Designing a minibinder against Gloeothece methylmalonic aciduria and homocystinuria type D protein

The most distinctive residue at this site is a phenylalanine on a target loop, next to a helix rich in lysine and arginine. The target is the methylmalonic aciduria and homocystinuria type D protein from Gloeothece, possibly a single domain of it.

Target sequence: MNMEVQISVHPPTDYVKTNFKNFLPDWSSPRVSVIIVLQRSQLPLNNQGTEVEKEKSRLRKRFIYFGCALSRALDEKGFVTDLLDPRSGYALFSNQGTQTHDDSRVVNQLLKIPIIENSLCKPLVHPSWGTAVYPGILMSTAQAETIRPLMEKVALNKGWKI

The binder has 76 residues and meets the site mainly through two helices.

Starting sequence: MSDEKLDRLVDEFEKLREKGREKMKKNPDPDFKRAASSVLKMLFERAVDDILDDDDDDDDDFDFFDDEDLEILDEL

Structure prediction before any mutation:
């Protein structure tokens, strides 16, 4: 399968629920949908180096571009949505919390994608892409049934293959 | 290096977020709050799109947001 992106919508894990106030202090409830965006990278991301950092930067920009469009579409429907910056782990639009979000942990918990537990990097090992995978997370008060058609529309408009 | 421009955008966007938050405090209408939030995200998305089309990280002279962008928030 030649997929560039995999996007899925899930209920929050215990990790997200327990730490929710620390991630998103202005949100009233952990009753949210967790949106996982996995991008296939052009090279494995489990190594260090300038080319890996350039690739992570490229994919971060793409994630943020997609996430802003999706977030706006959900805002217009009356829901609260934000992106978690894959680099910093802090929310982009909401007030910054006291704890950074661990994207790899949440992807492991929800999608059962293994993590290499050998360093601070915690690279994912995607079943089809190996370590050539870059995760990004959005959170929204919208339900999955609302999110899925919008995320498909936004992805198509941005030229993503899902 | 290429993340530096996006990091600067995030920092400059904080000024717009603060202005938007002040307006939302003055107008508690949920529809106004959603409109203001959507405008902020539209402005941010436009700036990100500009970065995606420009791979030159040496351009430190540009402001991402100008007075017309700030006035969009005022027109709400």
């Amino acid at each position: 399968m030649n997929m560039e992106v995999q996007i899925s919508v899930h209920p929050p894990t215990d990790y997200v629920k327990t730490n929710f106030k620390n991630f998103l202090p202005d949100w009233s409830s952990p009753r949210v949908s967790v949106i996982i965006v996995l991008q296939r990278s052009q090279l494995p991301l489990n190594n260090q180096g300038t080319e890996v950092e350039k690739e992570k930067s490229r994919l971060r920009k793409r994630f943020i571009y997609f996430g802003c469009a999706l977030s706006r579409a959900l805002d217009e429907k009356g829901f609260v949505t934000d992106l978690l910056d894959p680099r910093s782990g802090y929310a982009l639009f909401s007030n910054q919390g006291t704890q950074t979000h661990d994207d790899s942990r949440v992807v492991n918990q929800l999608l059962k994608i293994p993590i290499i537990e050998n360093s601070l990097c915690k690279p994912l090992v995607h079943p089809s892409w190996g370590t050539a995978v870059y995760p990004g997370i959005l959170m929204s008060t919208a339900q999955a049934e609302t999110i899925r058609p919008l995320m498909e529309k936004v992805a198509l408009n941005k030229g993503w293959k899902i | 290096m290429s993340d530096e421009k996006l990091d600067r955008l995030v920092d400059e966007f904080e000024k717009l977020r603060e202005k938007g938050r002040e307006k939302m405090k003055k107008n508690p209408d949920p529809d106004f709050k959603r409109a203001a939030s959507s405008v902020l995200k539209m402005l941010f998305e436009r700036a990100v799109d500009d970065i995606l089309d420009d791979d030159d990280d040496d351009d430190d002279d540009f402001d991402f947001f100008d007075d017309e962008d700030l006035e969009i928030l005022d027109e709400l």

All structures and binding outcomes here are computed predictions, and none comes from an experiment. Each mutant is built on and compared with the template, meaning the best design so far.

1. R17F. In binder helix 1, R17 hydrogen bonds to the backbone of target L92 and lies against target F93. The substitution appears detrimental to predicted binding. The new ring touches both residues, but the pose shifts. Phenylalanine's side chain cannot donate that hydrogen bond, which may help position the helix.

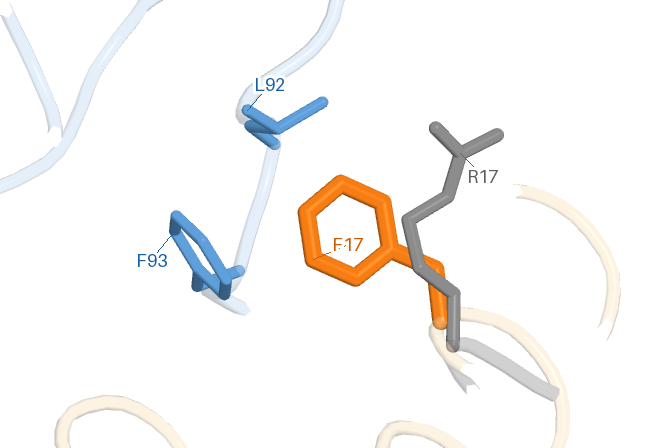
R17F near target L92 and F93, with the old side chain gray, the new one orange and target residues blue. Throughout, dashed lines are the polar contacts of just the one model drawn; only those that persist from model to model count as bonds in the text.

2. I51L. Binder I51, at the end of helix 2, rests against target K61. Computed against the template, the outcome is flat for binding. Leucine only grazes K61, so close packing here seems to matter little.

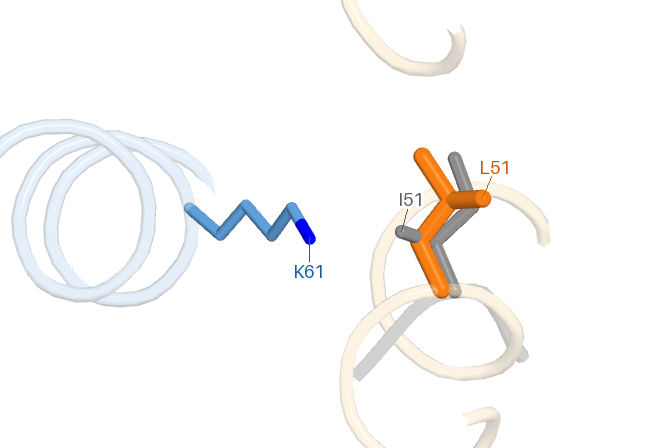
I51L beside target K61.

3. K41E. In binder helix 2, K41 forms a salt bridge with target D75, hydrogen bonds to S71 and the T81 backbone, and lies along R72 and F93. Next to the template, this mutant is predicted to bind worse. It cannot be placed reliably on the target. A carboxylate would probably repel D75, and it cannot donate lysine's hydrogen bonds.

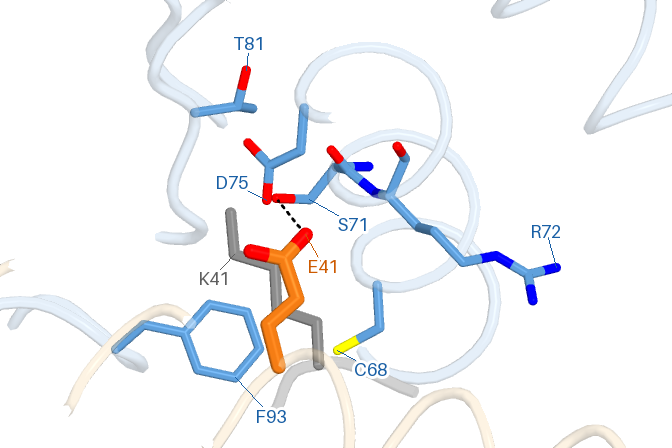
K41E with target C68, S71, R72, D75, T81 and F93.

4. D3W. In the binder's N-terminal loop, D3 hydrogen bonds to target S57 and pairs with target R60 and R87. Putting tryptophan there leaves the modelled grip about unchanged. The binder adopts a different pose with W3 against target R62, so the tie says little about tryptophan in the original arrangement. The template keeps D3.

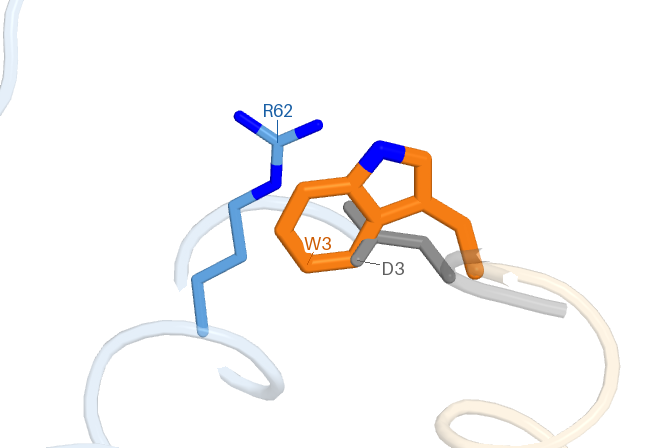
D3W near target R62, with the old binder overlaid on the new pose.

5. K41N. This replaces the binder lysine that links target S71, D75 and T81 with a neutral amide. The substitution appears harmful to predicted binding, and no dependable pose emerges. Since both glutamate and asparagine do worse, repulsion alone is an unlikely explanation. The site probably needs lysine's reach, its positive charge, or both.

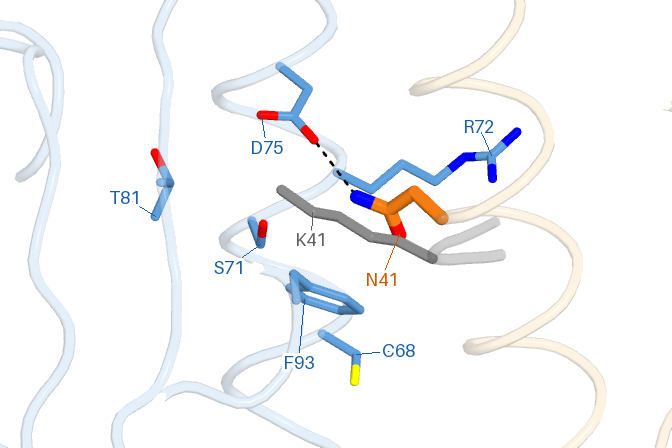
K41N with target C68, S71, R72, D75, T81 and F93.

6. F13I. Binder F13, in helix 1, sits against target F93. Relative to the template, the computed outcome is negative for binding. Isoleucine still touches F93, so the contacts do not explain the drop, though a flat ring may fit better than a branched chain.

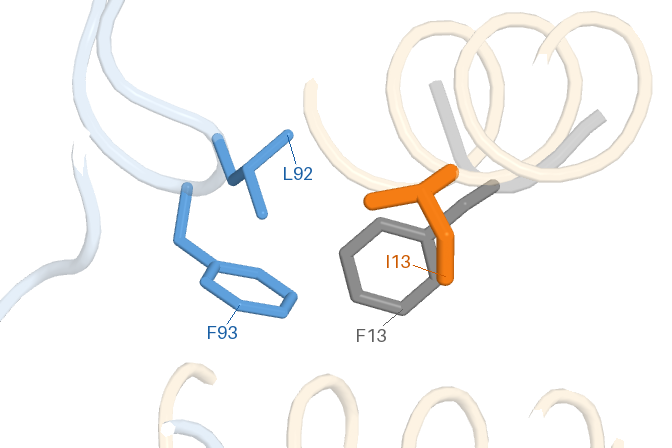
F13I beside target L92 and F93.

7. D3S. The binder aspartate that engages target S57, R60 and R87 becomes small and neutral. This mutant is predicted to bind far better and becomes the template. S3 has no persistent contact, but farther along the binder, V48 gains packing with target K61, while L52 and D53 reach target R62. Releasing the N-terminal loop may let the end of helix 2 settle more favorably, a benefit that bulky tryptophan does not deliver.

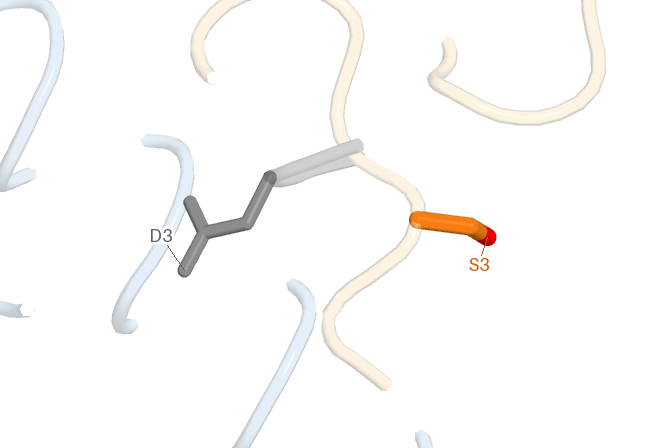
D3S, with no target residue near enough to draw.

8. E14D. Binder E14, in helix 1, has no steady partner on the target. Shortening it greatly loosens the predicted grip. D14 forms a salt bridge with target R87, but the pose shifts, binder L6 leaves target R60 and I64, and binder D7 loses R60. The new pair apparently fails to repay those losses.

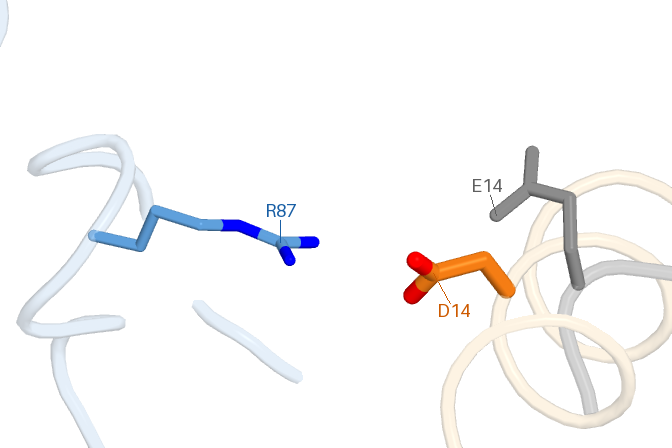
E14D near target R87, with the old binder overlaid on the new pose.

9. K33H. Binder K33, in helix 2, makes no lasting target contact. The substitution appears strongly detrimental to predicted binding. Histidine hydrogen bonds to target D26 and touches target N95 in a shifted pose. Binder L6 and D7 lose the same contacts as with E14D, suggesting that the added contacts come at the expense of helix 1.

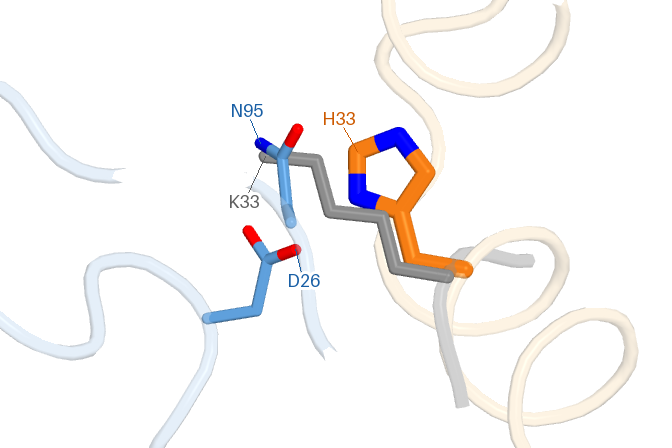
K33H near target D26 and N95, with the old binder overlaid on the new pose.

10. F13M. The binder ring that meets target F93 becomes a flexible thioether chain. Computed against the template, the outcome is negative for binding. Methionine settles on target L92 instead. Together with F13I, this suggests that hydrophobicity alone is insufficient and that an aromatic ring suits the position.

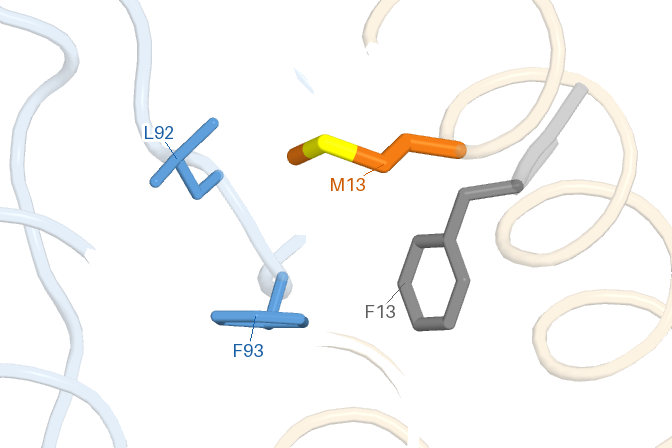
F13M beside target L92 and F93.

11. L52E. Just past helix 2, binder L52 nestles against target K61, R62 and Y65. Next to the template, this mutant is expected to bind worse. Glutamate hardly reaches K61, and binder V48 and D53 lose target Y65 and R62 respectively. Despite its positive charge, this patch seems to favor a nonpolar partner for its tyrosine ring and long side-chain stems.

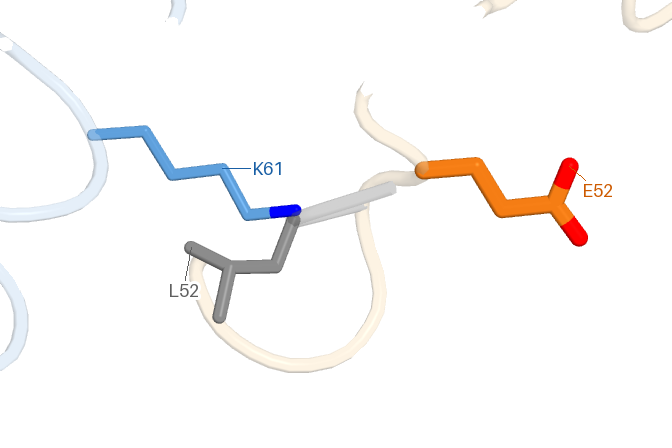
L52E near target K61, with the old binder overlaid on the new pose.

12. M42A. Binder M42, in helix 2, lies along target R72. Trimming it to alanine sharply weakens the modelled grip. A42 scarcely touches R72, and binder E45 and V48 lose packing with target A69 and K61 respectively. Methionine's length probably covers the arginine and helps seat the helix.

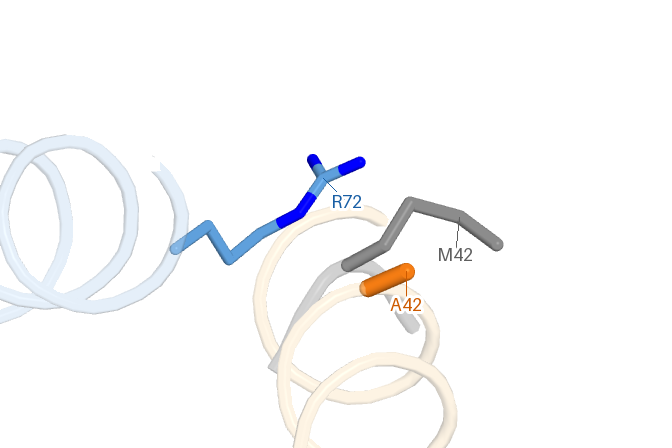
M42A beside target R72.

13. F44L. Binder F44, in helix 2, contacts target I64, C68, L92 and F93. The substitution appears beneficial to predicted binding, making D3S+F44L the template. Leucine keeps all but L92, while binder L40 reaches target F93 and binder S38 replaces S37 in hydrogen bonding to target D75. The smaller side chain may let helix 2 fit more comfortably.

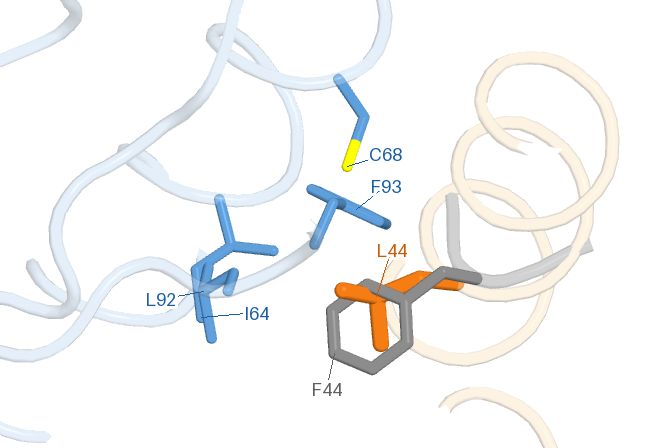
F44L among target I64, C68, L92 and F93.

14. E14D. On the updated template, binder E14 again has no persistent target contact. The computed outcome is flat for binding, and E14 stays. This time D14 does not pair with target R87, and only the hydrogen bond from binder S3 to R87, present in this template, is lost. The earlier penalty thus seems tied to that background and its shift in pose.

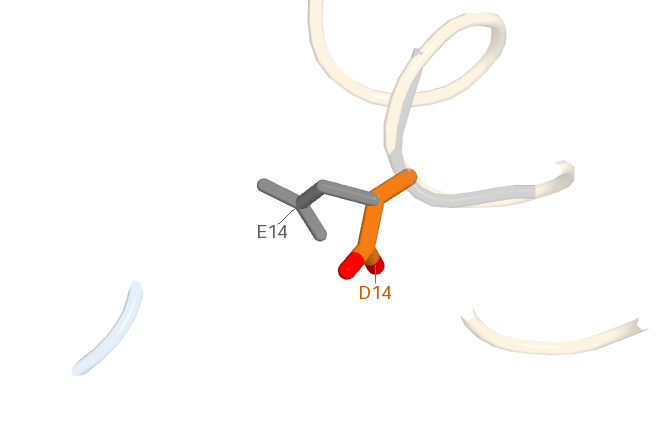
E14D, with no target residue near enough to draw.

15. D7S. Binder D7, in helix 1, forms salt bridges with target R60 and R87. The mutant is predicted to bind about as well as the template and is not kept. Serine hydrogen bonds to both arginines, and binder D53 regains its salt bridge with target R62. Together these may offset the lost charge.

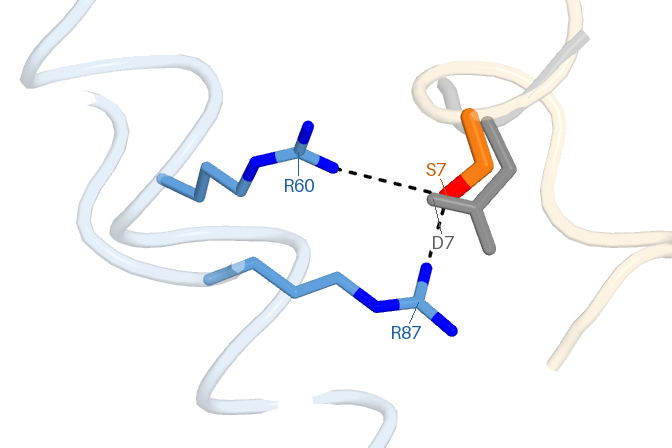
D7S beside target R60 and R87.

16. R21K. Binder R21, in helix 1, hydrogen bonds to target N95 and rests against it. Swapping in lysine leaves the predicted grip essentially unchanged, so R21 stays. Lysine preserves the hydrogen bond, suggesting that either long donor serves.

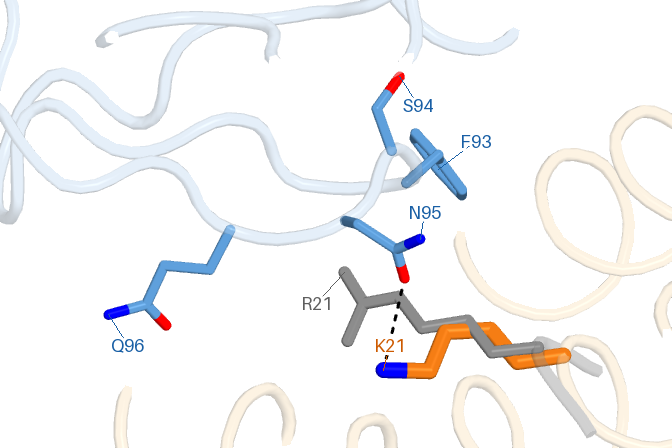
R21K with target F93, S94, N95 and Q96.

The best design is D3S+F44L, which has a confidently modelled interface and is predicted to bind far better than the start.

Final sequence: MSSEKLDRLVDEFEKLREKGREKMKKNPDPDFKRAASSVLKMLLERAVDDILDDDDDDDDDFDFFDDEDLEILDEL

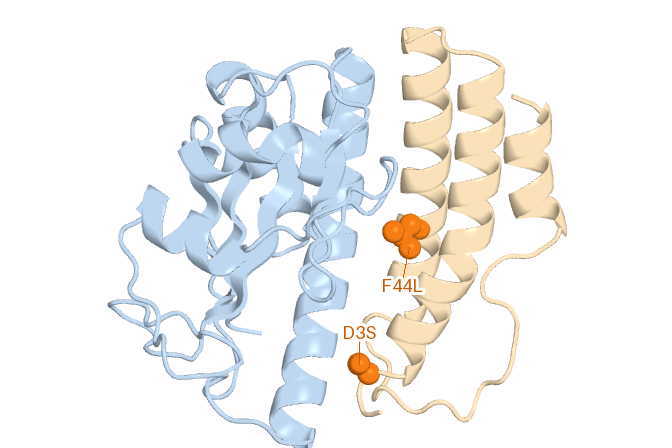
The final complex, with the target pale blue, the binder pale orange and the D3S+F44L side chains as orange spheres.

For this target, the predictions favor an interface centered on binder helix 2: lysine at 41 for target S71, D75 and T81, a long nonpolar side chain at 42 for R72, and leucine over phenylalanine at 44 for I64, C68 and F93. Binder 52 should stay hydrophobic. Facing the target's L92 and F93, helix 1 does best with an aromatic ring at 13 and arginine at 17.

At binder position 3, serine is favored over aspartate or tryptophan, while 7, 21 and 51 tolerate the modest changes tried. The predictions argue against adding acidic residues simply because the site is basic, and against peripheral contacts that pull binder L6 and D7 away from target R60.